# A Three-Helix Minibinder on an AsnC Family Regulator

## The surface and the starting design

The binder covers a patch of the target where acidic, greasy and small residues lie close together, spread over helices and the loops that join them. The target is an AsnC family transcriptional regulator from Variovorax, and the chain shown may be only one domain of it. The binder is a 90-residue minibinder. All structures and outcomes here are computed, with binding judged by a model's own view of the interface, and nothing is measured.

Target sequence: MSTDALAFCLDLGRAHASLTLKLDDDLGAFHGLNFADFTLLYMLLRAEQGRMPMVELARTLGLSMSALIRKMVLLEKTGLAERVEGSGNDTRRHAALRSGGRQLVRDAVTTVEAHCKEAVRCVDQRQLADAHELLRAL

Starting binder sequence: TEELRRQFRHIRTLVKQFVAAGAEDRAAERRIKELNRPFWYDYYVARARAEADGSEEAKRAVVQLEELLAQFKALLPEFQQALEEAARRS

In silico complex, binder last:
Amino acid sequence: MSTDALAFCLDLGRAHASLTLKLDDDLGAFHGLNFADFTLLYMLLRAEQGRMPMVELARTLGLSMSALIRKMVLLEKTGLAERVEGSGNDTRRHAALRSGGRQLVRDAVTTVEAHCKEAVRCVDQRQLADAHELLRAL
Amino acid sequence: TEELRRQFRHIRTLVKQFVAAGAEDRAAERRIKELNRPFWYDYYVARARAEADGSEEAKRAVVQLEELLAQFKALLPEFQQALEEAARRS
Repeated sequence: MSTDALAFCLDLGRAHASLTLKLDDDLGAFHGLNFADFTLLYMLLRAEQGRMPMVELARTLGLSMSALIRKMVLLEKTGLAERVEGSGNDTRRHAALRSGGRQLVRDAVTTVEAHCKEAVRCVDQRQLADAHELLRAL
Repeated sequence: TEELRRQFRHIRTLVKQFVAAGAEDRAAERRIKELNRPFWYDYYVARARAEADGSEEAKRAVVQLEELLAQFKALLPEFQQALEEAARRS
């Protein structure tokens, strides 16, 4: 009975690792990114004014705060993103997308979309929608 | 900038050899991709430092970096297209 949950989680882990390997290969070679950093920068691209509180970004990405800070240090070195002070009614520290990061993510999204479409090419829309709903619940 | 030019020249040589040989050498493909990663990283770091500096020398460096990136980006479609053509032959 409990082995069904274990099998699912192991398969989820393998599927994520397989997709990440393919994305990291192309993103690295053709855009200078990896998939984890693409995801971070993409969240910022979609955020209002290209910024969001660090605590919310960590939660959304499934990262500890220390892991997020380590990523931000590297992204600051490359000029793609930065940490900024909060202001007004929101005094929390924010992560903010810089113009170079904005352009890089916009260029890279086409590559990521192509890999995602290929990964699910044999999955019908009902299955995809059900799986997406399941993943959002976890 | 001089180190980035050496990296680019090395990558360009390998890409040209790889394409000319039919783009089927997986070890060469892997080596090129492994060299591209640090080139991108070093480019972005150099660009960020020059923009933060803001001096006239740094402004000239930004122009040189943009020119180098343009050359590198012009090379990438050659590499990618060769890989796609080789995959269709398999």

On the target, Asp24, Asp25 and Asp26 form an acidic stretch, followed by Gly28, Ala29 and Phe30. Thr78, Leu80 and Leu104 offer a second area, with Asp107 nearby. The binder meets this surface with helix 2 (Lys33, Asn36, Arg37, Trp40, Tyr41, Tyr44) and helix 3 (Lys73, Leu76, Phe79, Gln80). Each step tests one replacement on the baseline, the best design so far.

## Helix 2: Arg37 and Tyr44

The first step is R37H. In the baseline, the binder's Arg37 hydrogen-bonds to the backbone of the target's Asp24 and rests against Gly28. Owing to R37H, the complex is predicted to weaken, and the baseline keeps Arg37. His37 still meets Gly28 but loses the hydrogen bond. Histidine is shorter and carries less positive charge, which probably suits this acidic stretch less well.

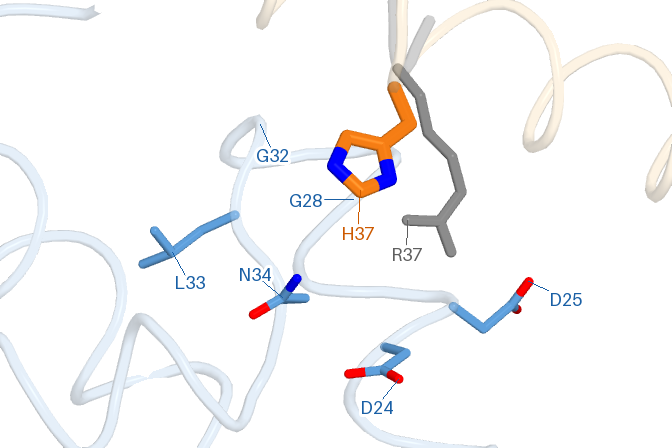
R37H on the binder, with the old side chain in gray, the new one in orange and target residues including Asp24, Asp25 and Gly28 in blue. Dashes in these pictures mark polar contacts in a single prediction; the text follows the consensus of the predictions, so the two can differ.

The next step is Y44H. Tyr44 lies against the target's Thr78, Leu80 and Leu104. All told, the Y44H variant is predicted to bind the target about as well as before, so the baseline stands. His44 keeps only the Thr78 contact, while the binder's Arg37 gains a salt bridge with the target's Asp25. That new charge pairing may offset the lost contacts with the two leucines.

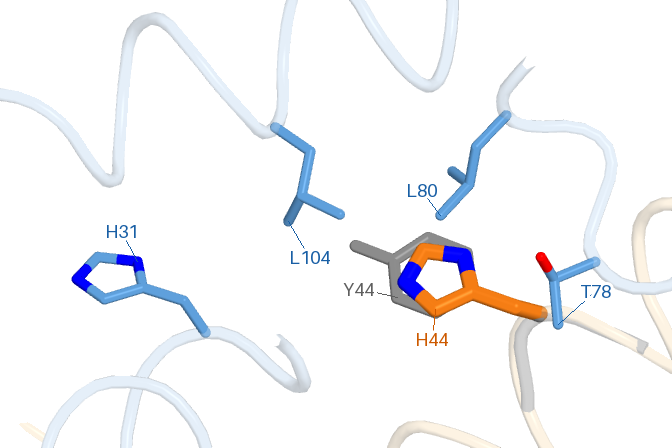
Y44H on the binder, beside the target's His31, Thr78, Leu80 and Leu104.

## Helix 3: Leu76 over Phe30

L76D moves to helix 3, where Leu76 sits against the target's Phe30. For binding to the target, L76D is predicted to be very harmful, and it is dropped. Asp76 still touches Phe30, so contact alone is not what counts. A likely reason is that a charged group is costly to bury against an aromatic ring.

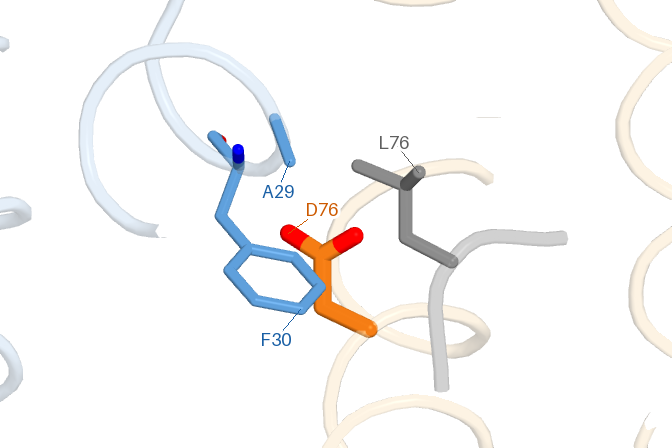
L76D on the binder, beside the target's Ala29 and Phe30.

L76N replaces the same leucine with a polar but uncharged side chain. Owing to L76N, the complex is expected to weaken, though less severely than with aspartate, and Leu76 stays. Asn76 touches Phe30 and hydrogen-bonds to its backbone, and Arg37 picks up a hydrogen bond to the backbone of the target's Asp25 and a salt bridge with it. These gains do not rescue the variant, perhaps because a polar amide is still a poor neighbor for the ring.

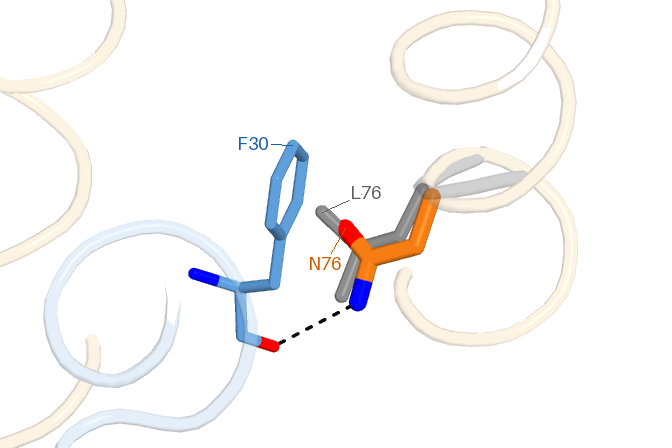
L76N, with the old binder laid onto the new pose, beside the target's Phe30.

## Helix 2: from Asn36 to Ala48

N36S returns to helix 2. Asn36 hydrogen-bonds to the backbone of the target's Ala29 and also lies against that residue. All told, the N36S variant is predicted to bind the target far more weakly, and the baseline is unchanged. Ser36 still touches Ala29 but no longer makes the hydrogen bond, probably because its side chain is shorter. New contacts from Arg37 to Asp25 do not make up for this, and the binder's Glu29 now sits close to the like-charged Asp25.

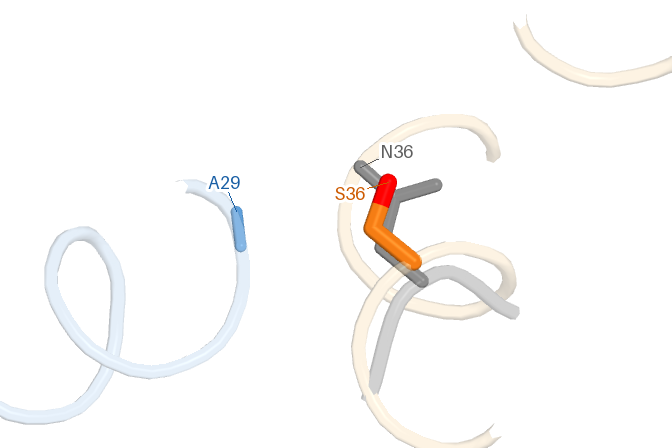
N36S on the binder, beside the target's Ala29.

Y41H changes a tyrosine that rests on the target's Thr78. For binding to the target, Y41H is predicted to be very harmful, so Tyr41 remains. His41 makes only marginal contact with Thr78. The smaller ring probably fills the space here less well.

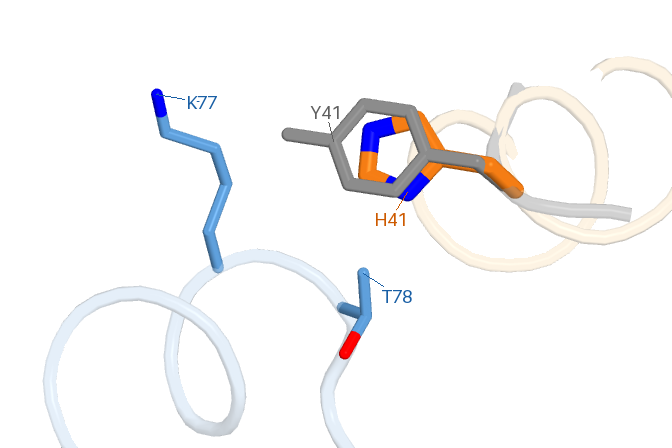
Y41H on the binder, beside the target's Lys77 and Thr78.

A48L enlarges a small residue at the rim, where Ala48 only grazes the target's Lys77, Thr78 and Gly79. Owing to A48L, the complex is predicted to weaken greatly, and Ala48 is kept. Leu48 rests more firmly on Gly79, so the contacts give no explanation for so large a loss.

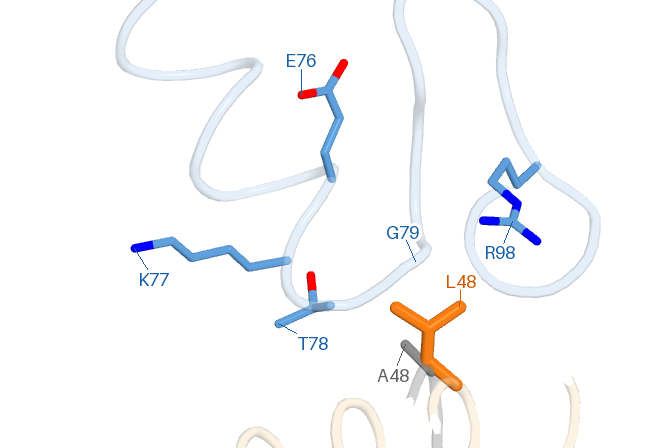
A48L on the binder, beside target residues including Lys77, Thr78 and Gly79.

Y44L revisits position 44, where Tyr44 touches the target's Thr78, Leu80 and Leu104. All told, the Y44L variant is predicted to bind the target more strongly, and Leu44 joins the baseline. Leu44 itself touches only Thr78, but the binder's Trp40 now reaches Leu104. A compact, nonpolar side chain may let the tryptophan use that greasy surface.

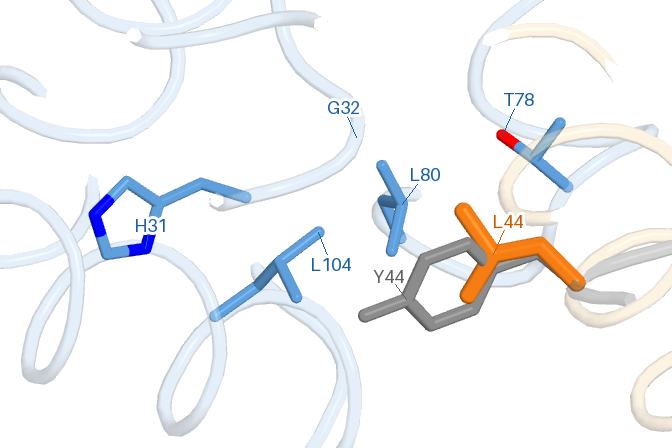
Y44L on the binder, beside the target's His31, Gly32, Thr78, Leu80 and Leu104.

A48S, made on the Leu44 baseline, swaps the rim alanine for a small polar residue. Ala48 again has only slight contact with Lys77, Thr78 and Gly79 of the target. For binding to the target, A48S is predicted to be inconsequential, and Ala48 stays. Ser48 grazes the same residues plus Glu76, and the binder's Arg30 gains a salt bridge with Asp25. The change in size is small and the site is lightly used, which fits the flat result.

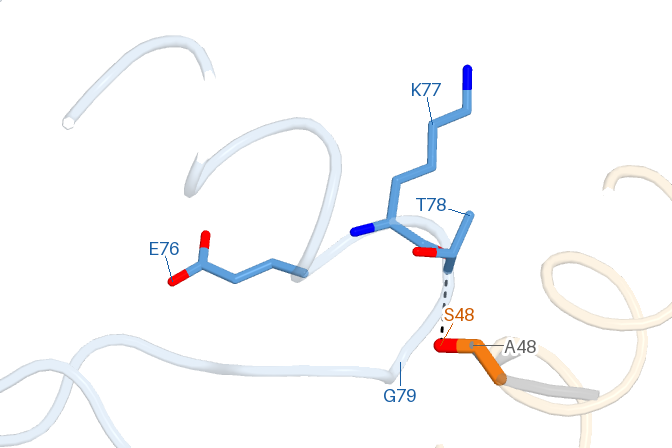
A48S on the binder, beside the target's Glu76, Lys77, Thr78 and Gly79.

L44I exchanges the new leucine, which touches the target's Thr78, for its isomer. Owing to L44I, the complex is predicted to weaken greatly, and Leu44 is retained. Ile44 has only faint contact with Gly32 and Thr78, the whole binder shifts, and both Arg37's hydrogen bond to Asp24 and Tyr41's contact with Thr78 disappear. Since the two side chains are equally greasy, shape is the likelier cause: isoleucine branches closer to the backbone.

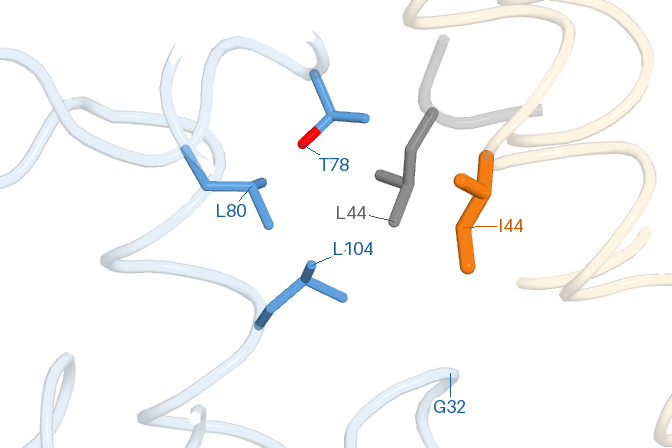
L44I on the binder, beside the target's Gly32, Thr78, Leu80 and Leu104.

## Helix 3: Leu83, Leu76 and Phe79

L83K places a positive charge where Leu83 only skims the target's Phe30. All told, the L83K variant is predicted to bind the target more weakly, and the baseline stands. Lys83 does form a salt bridge with the target's Asp26, and the binder's Arg47 and Phe72 gain contacts with Gly100 and Phe30. However, Asn36 loses its contact with Ala29, Arg37 its hydrogen bond to Asp24, and Gln80 its contact with Phe30. The new salt bridge probably does not repay those losses.

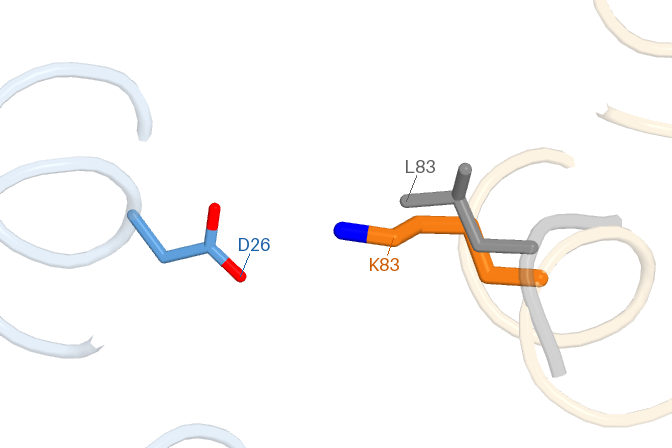
L83K, with the old binder laid onto the new pose, beside the target's Asp26.

L76A trims the leucine that lies on the target's Phe30. For binding to the target, L76A is predicted to be inconsequential, and Leu76 is kept. Ala76 still touches Phe30. Together with the aspartate and asparagine variants, this suggests that a nonpolar character matters more here than size.

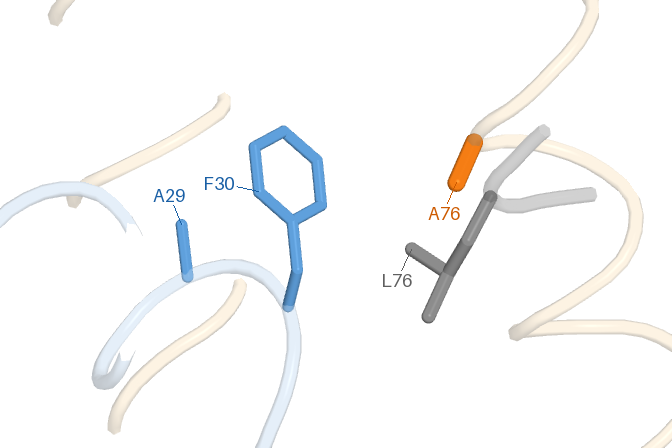
L76A on the binder, beside the target's Ala29 and Phe30.

F79G removes the whole side chain of Phe79, which lies against the target's Phe30. Owing to F79G, the complex is predicted to weaken greatly, and Phe79 stays. Gly79 has almost no contact with Phe30. Trp40's contact with Leu104, Lys73's salt bridge with Asp107 and Gln80's contact with Phe30 also go, while the binder's Glu78 comes close to the like-charged Asp26. Loss of the aromatic bulk is the simplest likely cause.

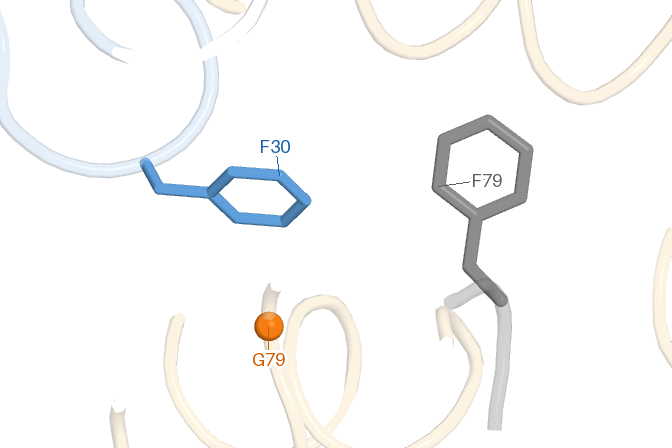
F79G, with the old binder laid onto the new pose, beside the target's Phe30.

F79A keeps a small nonpolar group in place of the ring that meets Phe30. All told, the F79A variant is predicted to bind the target far more weakly, and Phe79 is again retained. Ala79 still touches Phe30, but the binder shifts, and Arg37 loses its hydrogen bond to Asp24. Again the missing bulk is a plausible cause, though the shift blurs the comparison.

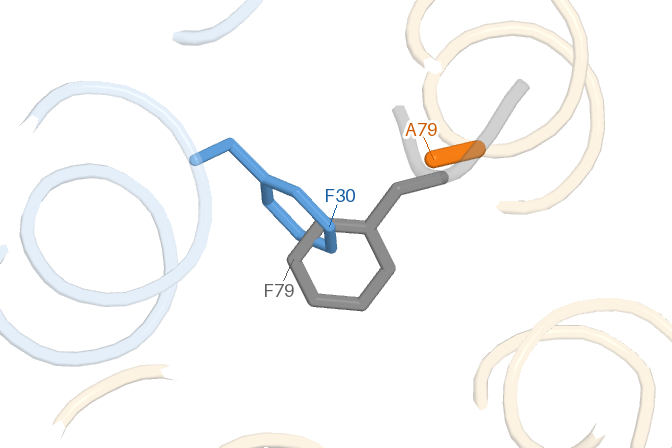
F79A, with the old binder laid onto the new pose, beside the target's Phe30.

## The rim at position 48, and positions 3 and 43

A48I puts a branched, greasy side chain where Ala48 grazes the target's Lys77, Thr78 and Gly79. For binding to the target, A48I is predicted to be inconsequential, and Ala48 stays. Ile48 rests on Gly79, and Leu44 gains contact with Leu80. These extra contacts bring no visible benefit, and they do not explain why isoleucine is tolerated where leucine, tried on the earlier baseline, was not.

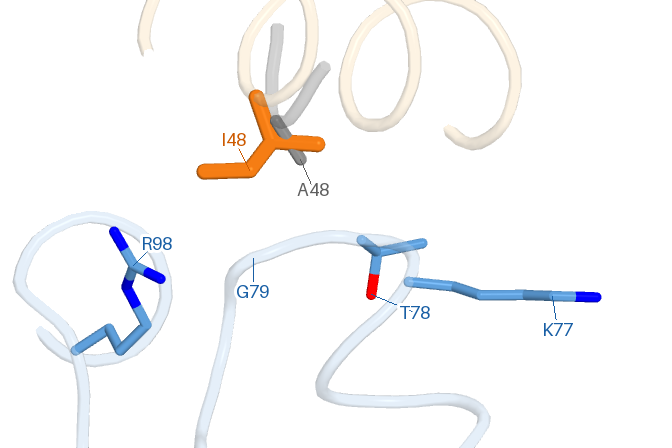
A48I on the binder, beside the target's Lys77, Thr78, Gly79 and Arg98.

E3D shortens an acidic residue on helix 1. Glu3 has no steady contact with the target. Owing to E3D, the complex is predicted to strengthen, and Asp3 enters the baseline. Asp3 does not touch the target either, and the charge is unchanged, so the contacts leave the gain unexplained.

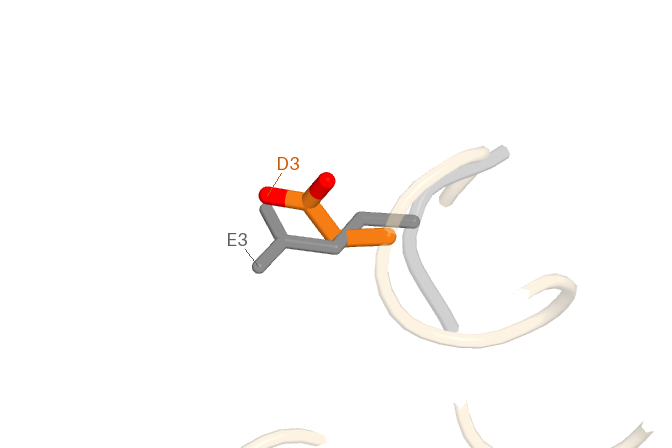
E3D on the binder, with no target residue close enough to be drawn.

Y43F removes a hydroxyl group from helix 2. Tyr43 has no steady contact with the target. All told, the Y43F variant is predicted to bind the target more strongly, and Phe43 is carried forward. Phe43 makes no steady contact either. Any benefit must be indirect, and the contacts do not show how it arises.

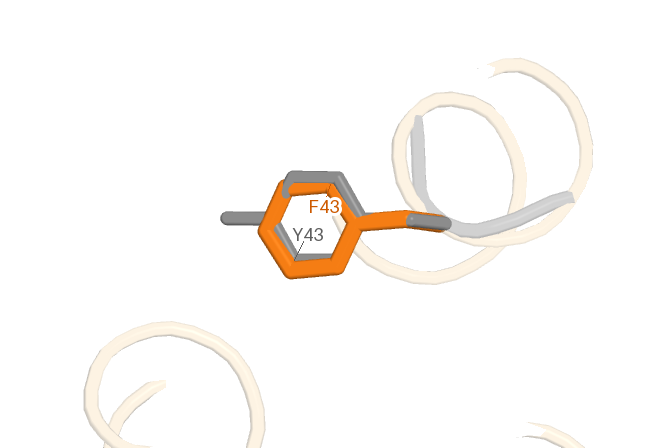
Y43F on the binder, with no target residue close enough to be drawn.

## The final design

The overall best design carries Y44L, E3D and Y43F, and its predicted binding is far better than that of the start.

Final binder sequence: TEDLRRQFRHIRTLVKQFVAAGAEDRAAERRIKELNRPFWYDFLVARARAEADGSEEAKRAVVQLEELLAQFKALLPEFQQALEEAARRS

In its modelled interface, Lys33 forms salt bridges with the target's Asp25 and Asp26, and Arg37 pairs with Asp25. Asn36 and Trp40 hydrogen-bond to the backbone of Ala29, Tyr41 hydrogen-bonds with Lys77, and Leu44 touches Thr78 and Leu104. Leu76, Phe79 and Gln80 cover Phe30, while Lys73 pairs with Asp107.

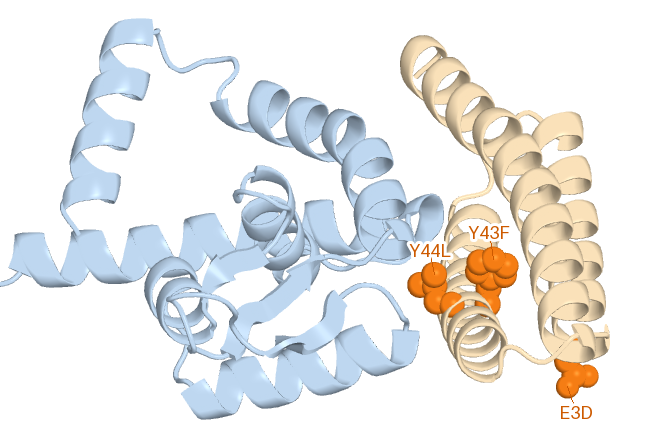
The whole final complex, with the target in pale blue, the binder in pale orange and the side chains that differ from the start as orange spheres.

## What this target wants from a binder

The predictions favor a nonpolar contact with the target's Phe30. Position 79 needs the bulk of phenylalanine, since glycine and alanine both fare far worse. Position 76 accepts leucine or alanine but not aspartate or asparagine.

Facing the acidic stretch, they favor arginine at 37 over histidine. An added positive charge is no sure gain, as L83K shows. Asparagine at 36, with its hydrogen bond to Ala29's backbone, is favored over serine.

Near Thr78, tyrosine suits position 41 better than histidine. Position 44 favors leucine, with tyrosine and histidine behind it and isoleucine best avoided. At position 48, alanine, serine and isoleucine look equivalent, while leucine did badly on the earlier baseline, so filling that rim has no predicted payoff. Finally, E3D and Y43F suggest that positions away from the target deserve testing, even when the contacts cannot say why they help.